Tuning a nanobody against a Rhodococcus STAS domain

The target was a STAS domain-containing protein from Rhodococcus, and the binder was a nanobody (VHH) of 121 residues. Every structure and binding outcome described here was predicted by computer, and none was measured. Residues are numbered sequentially along each chain, without an antibody numbering scheme.

Target sequence: MTVSDFTDVRSTAPARRHSIGIESYSPDLTVVRAVGELDMSARADLVNALDGALRGNAVVLLDLSAVDFMYSGAASVIVDAVERSDGRVEVFAPTRPARRVLDAVGASFIGEDPSAR

Starting design: QVQLVESGGGLVQPGGSLRLSCAASGIIYGPNYMGWYRQAPGKQRELVARSSRRGSTYYADSVKGRFTISRDNDKSTVYLQMNSLKPEDTAVYYCNIIGMLLDSGEPLNSWGQGTQVTVSS

Computed backbone of the complex, before any changes:
Amino acid sequence: MTVSDFTDVRSTAPARRHSIGIESYSPDLTVVRAVGELDMSARADLVNALDGALRGNAVVLLDLSAVDFMYSGAASVIVDAVERSDGRVEVFAPTRPARRVLDAVGASFIGEDPSAR
Amino acid sequence: QVQLVESGGGLVQPGGSLRLSCAASGIIYGPNYMGWYRQAPGKQRELVARSSRRGSTYYADSVKGRFTISRDNDKSTVYLQMNSLKPEDTAVYYCNIIGMLLDSGEPLNSWGQGTQVTVSS
Repeated sequence: MTVSDFTDVRSTAPARRHSIGIESYSPDLTVVRAVGELDMSARADLVNALDGALRGNAVVLLDLSAVDFMYSGAASVIVDAVERSDGRVEVFAPTRPARRVLDAVGASFIGEDPSAR
Repeated sequence: QVQLVESGGGLVQPGGSLRLSCAASGIIYGPNYMGWYRQAPGKQRELVARSSRRGSTYYADSVKGRFTISRDNDKSTVYLQMNSLKPEDTAVYYCNIIGMLLDSGEPLNSWGQGTQVTVSS
């Protein structure tokens, strides 16, 4: 069973408010891009994307620049991935919504945007 | 387009030390890793050491305890302190940056021209 959004033939649920993609640019570099609202419905997609990206030996850049909202559980998934990756995951979180939640879960150095200009 | 300039290579006797430097052509904003690869004649290029912008480090087993990577983010510069050098460390050492360009969201993967390190017994 592949992971999918709610695109079945007969859908009565609202469309998902997020998307999470994995982009392998080279043997050394994978980018995981999250877009939209990372609520509880995004947890499994986020776990799967980060686990998939970490399967190889590439560094993983997690791009949260298009994230409008992030619940604390998503931040915990990100913190866990950073910690278990032994330095292979770097997080780009230039927006306030993502940064505030990462700060609130005690991960103030994860997602810091050094280019805040 | 990021240009990387390595320096600090040279000829040294076994047991000696060298310090490599690599400066980027500007401040690199966004998530990135800077690191060193090396390539000996007839061999494939191999990762030696890598440092994230936040200071997380990786070392190949063959250099652990002898080499130290460090960064000066204000100067967009990475350093490799190489101690207790051995003939098998002889190689061209290449600086590399892997990251994401802030303005475009495009991946960044740039290489320097290389600097020769020769450890002669």

The starting design lay across the target's strands and neighbouring loops. From its first binding loop, CDR1, P31 rested on target E90 and F92, while Y33 lay against target V59, L61, G87, R88 and E90. In CDR2, R50 met target V59, and R54 reached target E90 and a helix carrying F109 and E112. In CDR3, I98, M100 and L102 covered a largely hydrophobic patch of target L29, V59, L61, D63 and F92. The backbone of binder G105 hydrogen-bonded to target R33, and binder P107 sat on target Y25.

Each step made one or more swaps in the best design so far, called the reference, and was judged against it.

1. Two CDR2 swaps came together: S to F at position 52 and R to I at position 53. Both old residues had grazed target E90, and R53 also brushed target P114. Benchmarked against the reference, the variant ranked lower for predicted binding. It had no reliable pose from which to read new contacts. Hydrophobic groups may have been poor neighbours for an acidic target residue, but neither swap was tested alone.

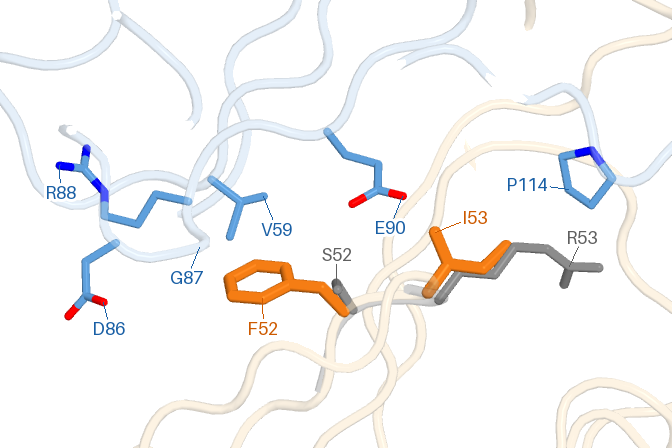
Binder S to F at position 52 and R to I at position 53, laid onto the earlier pose near target E90 and P114, with old side chains gray, new ones orange and target residues blue. Dashes in these pictures mark polar contacts in a single prediction; the text counts only contacts that most of the models share.

2. The swap was R to Y at position 54, in CDR2. The arginine had formed a salt bridge with target E90, hydrogen-bonded to the backbone of target F109, and leaned on F109 and E112. With tyrosine in place, predicted binding was weaker than for the reference. The variant could not be placed with confidence. A neutral ring probably made a poor substitute for a flexible, positive side chain between target glutamates.

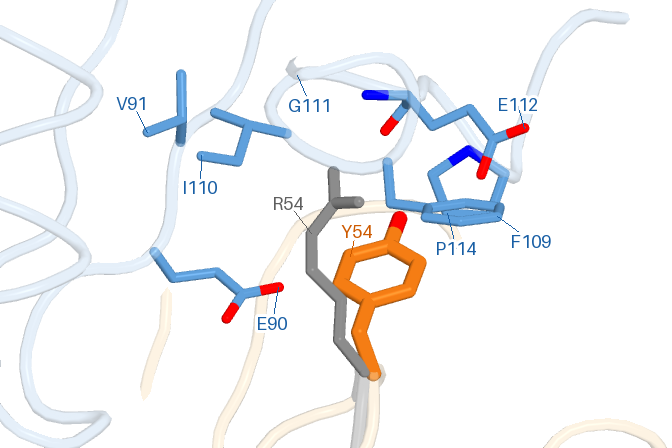
Binder R to Y at position 54, laid onto the earlier pose near target E90, F109 and E112.

3. This step combined Y to S at position 33, in CDR1, with L to P at position 108, in CDR3. Besides its broad packing, Y33 had hydrogen-bonded to the target backbone at G87, R88 and V89, whereas L108 only skimmed target L29. With these swaps introduced, the computed affinity fell. No dependable pose emerged. Serine was probably too short to do the tyrosine's work, though the proline might also have distorted CDR3.

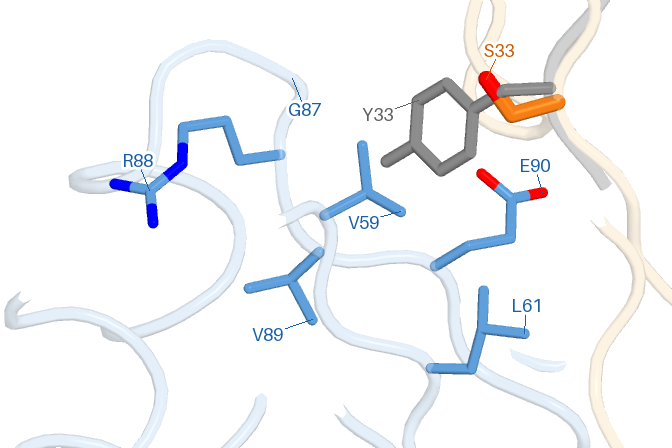
Binder Y to S at position 33, laid onto the earlier pose among target V59, L61 and G87 to E90.

4. Next came Y to E at position 33 alone, replacing the ring that lay on target V59 and L61 and bonded to the nearby target backbone. After this swap, the binder was predicted to hold the target far more loosely than the reference did. Its placement was again uncertain. Like serine, glutamate lacked an aromatic surface and a long-reaching hydrogen-bond donor, and it would also have brought negative charge close to target E90.

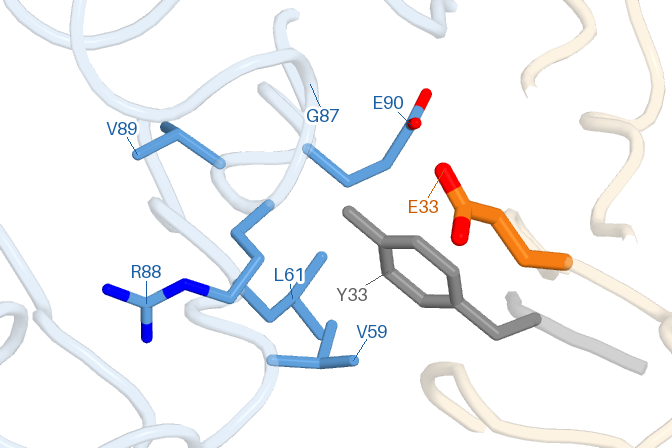
Binder Y to E at position 33, with target V59, L61 and G87 to E90.

5. In CDR2, the swap was S to N at position 56, where the serine had made only glancing contact with target G87. Applied to this binder, it yielded a looser predicted complex. The asparagine brushed target V82, G87, V89 and E90 without settling on any. Binder S52 gained a hydrogen bond to target E90, while binder P31 lost its packing there. The larger side chain may have nudged its neighbours for little return.

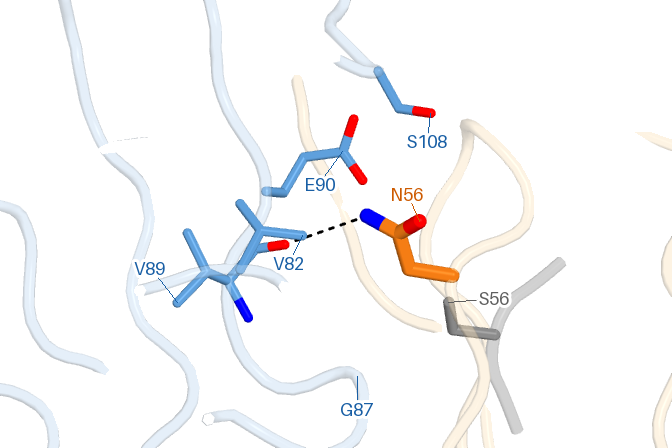
Binder S to N at position 56, with target V82, G87, V89 and E90.

6. Two CDR3 swaps were paired: G to E at position 105 and P to W at position 107. The glycine backbone had bonded to target R33, and the proline had rested on target Y25. Set against the reference, the variant ranked lower for computed binding. It gave no trustworthy pose. Tryptophan's bulk or the loss of proline's rigidity could have disturbed the loop, but the glutamate's share was unknown.

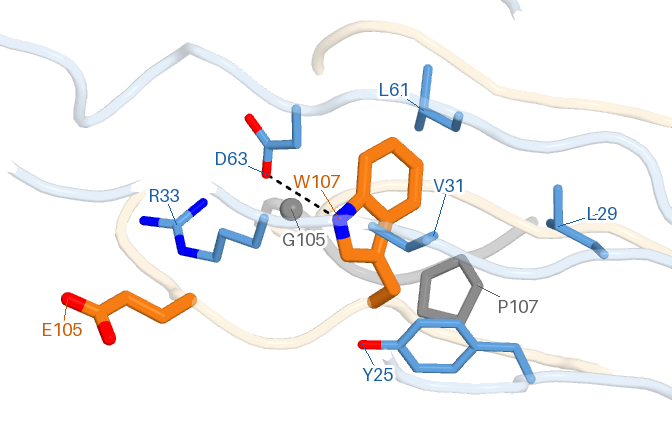
Binder G to E at position 105 and P to W at position 107, with target Y25, V31 and R33.

7. The swap was P to R at position 107, replacing only the proline that sat on target Y25. With arginine in place, modelled binding was weaker than for the reference. The arginine formed a salt bridge with target E23, made a backbone hydrogen bond with target Y25, and lay against Y25 and V31. However, binder G105 lost its bond to target R33. Proline may have held the loop in a shape worth more than the added contacts.

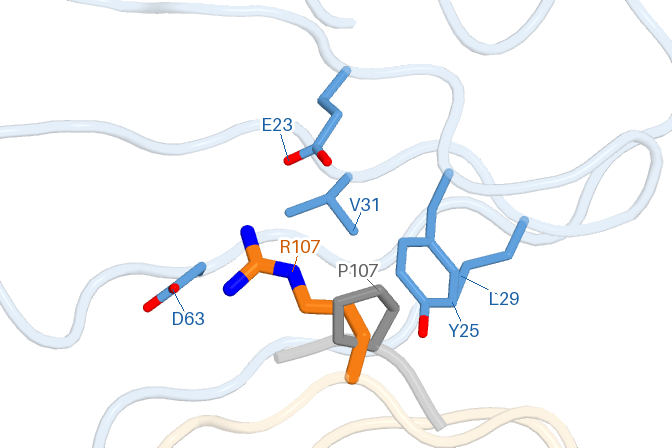
Binder P to R at position 107, with target E23, Y25 and V31.

8. In CDR3, the swap was G to M at position 99, where the glycine had only grazed target L61. With methionine introduced, the predicted affinity rose, and this variant became the reference. The methionine also did no more than graze L61, but binder P107 now rested on target L29 as well. Direct contacts did not explain the gain; replacing a flexible glycine may have steadied the loop.

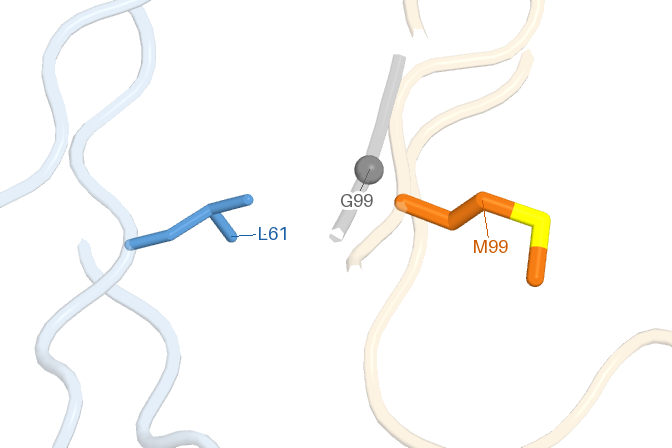
Binder G to M at position 99, beside target L61.

9. This step made the swap R to M at position 54. In the current reference, the arginine lay against target E90 and F109. After the swap, the binder was expected to grip the target far more loosely. Methionine touched the same residues, so packing did not account for the drop. As with tyrosine, the missing positive charge near an acidic surface was a plausible cause, even though this reference showed no salt bridge there.

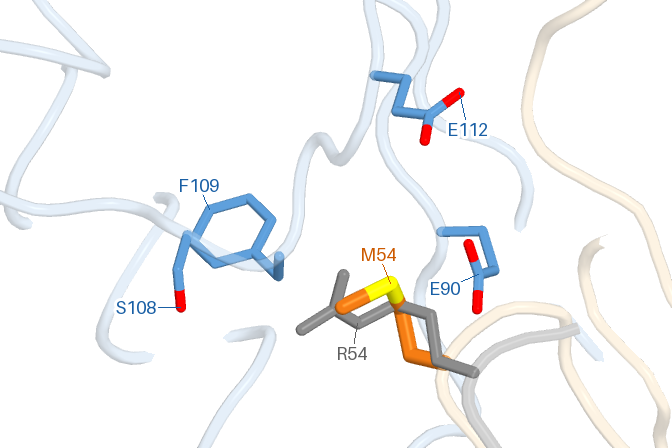
Binder R to M at position 54, with target E90, F109 and E112.

10. The swap was S to R at position 56, whose serine now rested on target G87. It yielded a binder predicted to be much looser than the reference. The arginine lay against target F109 instead, and binder Y33 lost its packing on target R88. Together with the asparagine result, this suggested that larger residues here unsettled the neighbouring contacts.

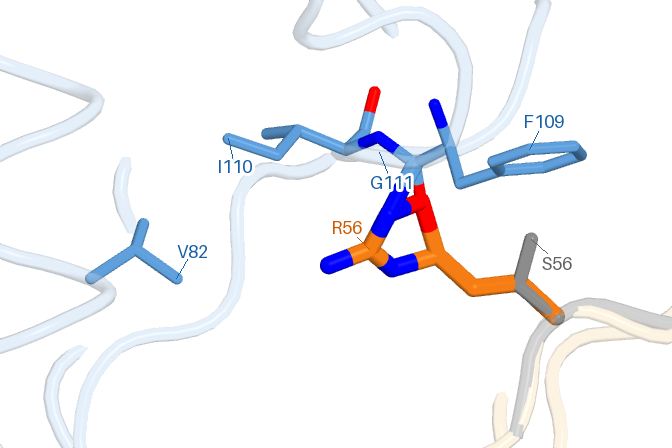
Binder S to R at position 56, with the old binder laid onto the new pose near target V82, F109 and I110.

11. In CDR3, the swap was E to Q at position 106. The glutamate had lightly touched target Y25 and R33. Compared with the reference, the variant ranked lower for predicted binding. Glutamine kept those light contacts, while Y37 in the binder's framework lost its packing on target D28. Since the two side chains were similar in shape, lost attraction to the positive target R33 was a likely explanation.

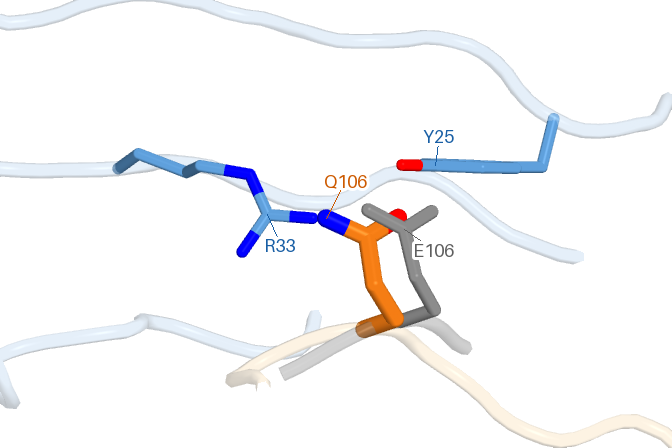
Binder E to Q at position 106, with target Y25 and R33.

12. This step paired R to N at position 54 with P to Y at position 107. The arginine had lain against target E90 and F109, and the proline against target Y25, L29 and V31. With both swaps in place, computed binding was far weaker than for the reference. The pose shifted: the asparagine met target I110, and the tyrosine lay on target Y25, V31 and L61 and hydrogen-bonded to D63. Binder Y33 gained a bond to target E90 but lost those to the backbone of G87 and R88. Either swap could have been responsible, as both positions had already resisted replacement.

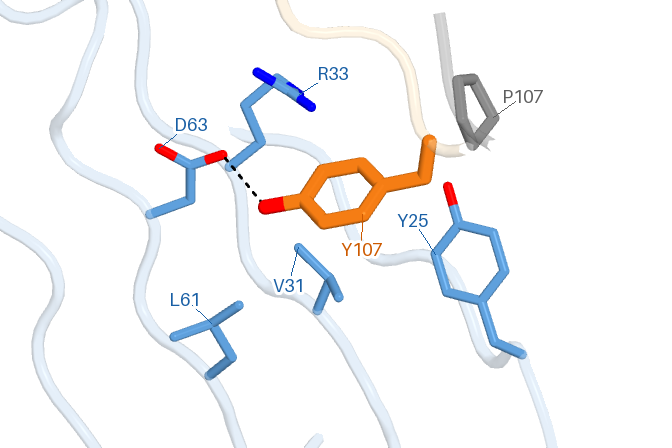
Binder P to Y at position 107, with the old binder laid onto the new pose near target Y25, V31, L61 and D63.

13. The swap was M to Y at position 100, where the CDR3 methionine had nestled against target V31, L61 and F92. With tyrosine introduced, the modelled affinity fell sharply. The ring kept those partners, added target D63, and hydrogen-bonded to target R33 and D63, but binder Y33 lost its bond to the backbone of target G87. A rigid ring probably fitted less well than flexible methionine, and burying polar groups may have cost more than the new bonds repaid.

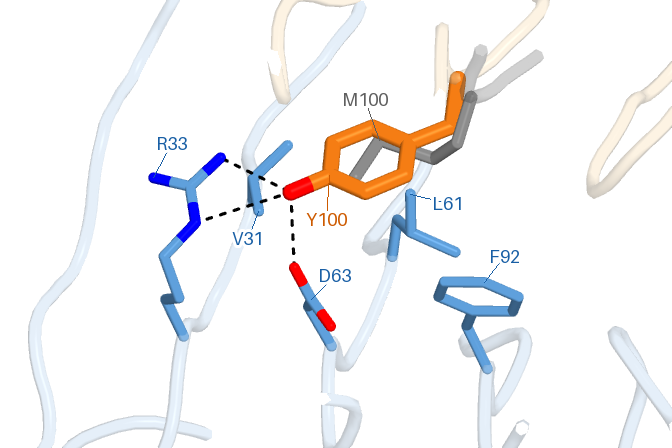
Binder M to Y at position 100, with target V31, R33, L61, D63 and F92.

14. In CDR1, the swap was Y to V at position 29. The tyrosine had rested on S115 in the target's tail. After this swap, the binder was predicted to hold on more tightly, and the variant became the reference. Valine sat on target P114, and binder N32 gained packing on target L61 and a hydrogen bond to E90. Meanwhile binder P31 left target E90 and F92, and binder Y33 left L61. The smaller side chain seemingly let CDR1 reseat more favorably.

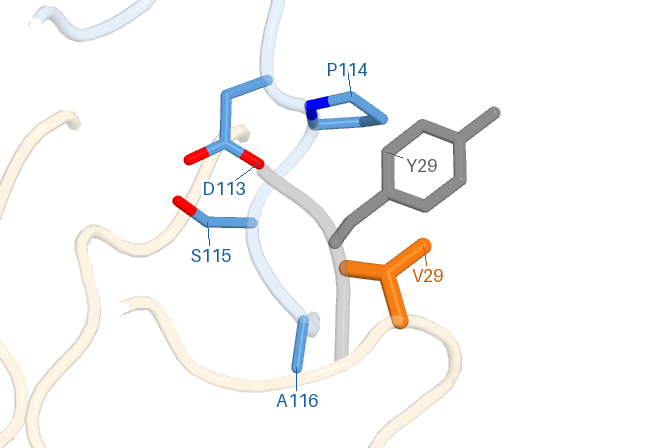
Binder Y to V at position 29, with target D113 to A116.

15. The swap was L to R at position 102, in CDR3, where the leucine had leaned on target F92 and S115. It yielded a binder roughly equivalent to the reference in predicted affinity, so leucine stayed. The arginine only skimmed target F92 and A116. Losing the leucine's packing at no clear cost suggested a tolerant position at the interface's edge.

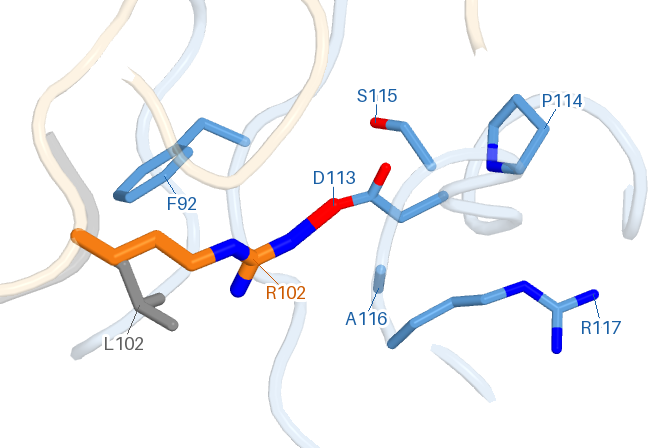
Binder L to R at position 102, with target F92, S115 and A116.

16. Two CDR3 swaps came together: G to N at position 105 and N to E at position 109. The glycine backbone had bonded to target R33, and the old asparagine had brushed target S26 and L29. Benchmarked against the reference, the variant ranked higher for predicted binding and replaced it. Binder N105 kept the R33 bond, hydrogen-bonded to target S65 and R117, and rested on F92. Binder E109 bonded to target S26, although it sat near the like-charged D28. Elsewhere, binder R54 gained a salt bridge with target E112, binder I98 met target D28, and the backbone of binder L102 bonded to target R117. The wider polar network probably helped, but neither swap could be credited alone.

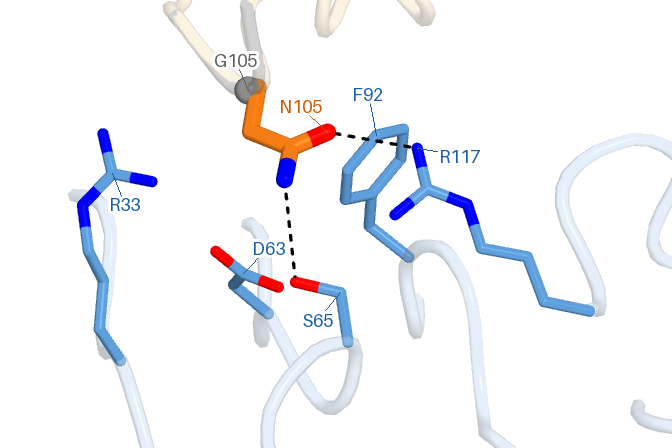
Binder G to N at position 105, with target R33, S65, F92 and R117.

The best design overall came from step 16. It carried Y to V at position 29, G to M at position 99, G to N at position 105 and N to E at position 109. Its predicted binding was far better than that of the starting design, and its interface was modelled with confidence.

Final design: QVQLVESGGGLVQPGGSLRLSCAASGIIVGPNYMGWYRQAPGKQRELVARSSRRGSTYYADSVKGRFTISRDNDKSTVYLQMNSLKPEDTAVYYCNIIMMLLDSNEPLESWGQGTQVTVSS

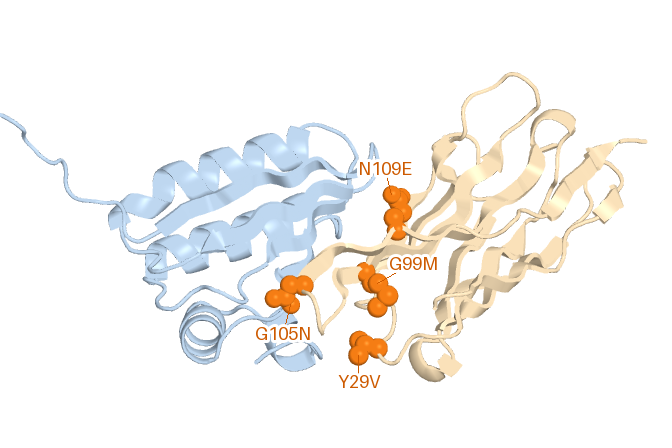
The final complex, with the target pale blue, the binder pale orange and side chains that differ from the start as orange spheres.

Against this target, the predictions favored a hydrophobic centre with well-placed polar groups around it. Binder position 33 called for tyrosine, which covered target V59 and L61 and bonded to the backbone from G87 to V89. Flexible methionine suited binder position 100, over target V31, L61 and F92, and compact proline suited position 107, on target Y25, L29 and V31. Charge appeared to matter at binder R54, near target E90 and E112, and at binder E106, which ended in a salt bridge with target R33.

The predictions also favored valine at binder position 29, methionine at 99, a small residue at 56, and N105 together with E109, while position 102 accepted leucine or arginine. They weighed against removing the ring at 33, neutralizing 54 or 106, enlarging 56, 100 or 107, and making 52 and 53 hydrophobic together. New hydrogen bonds or salt bridges were no guarantee of better predicted binding when established contacts were displaced.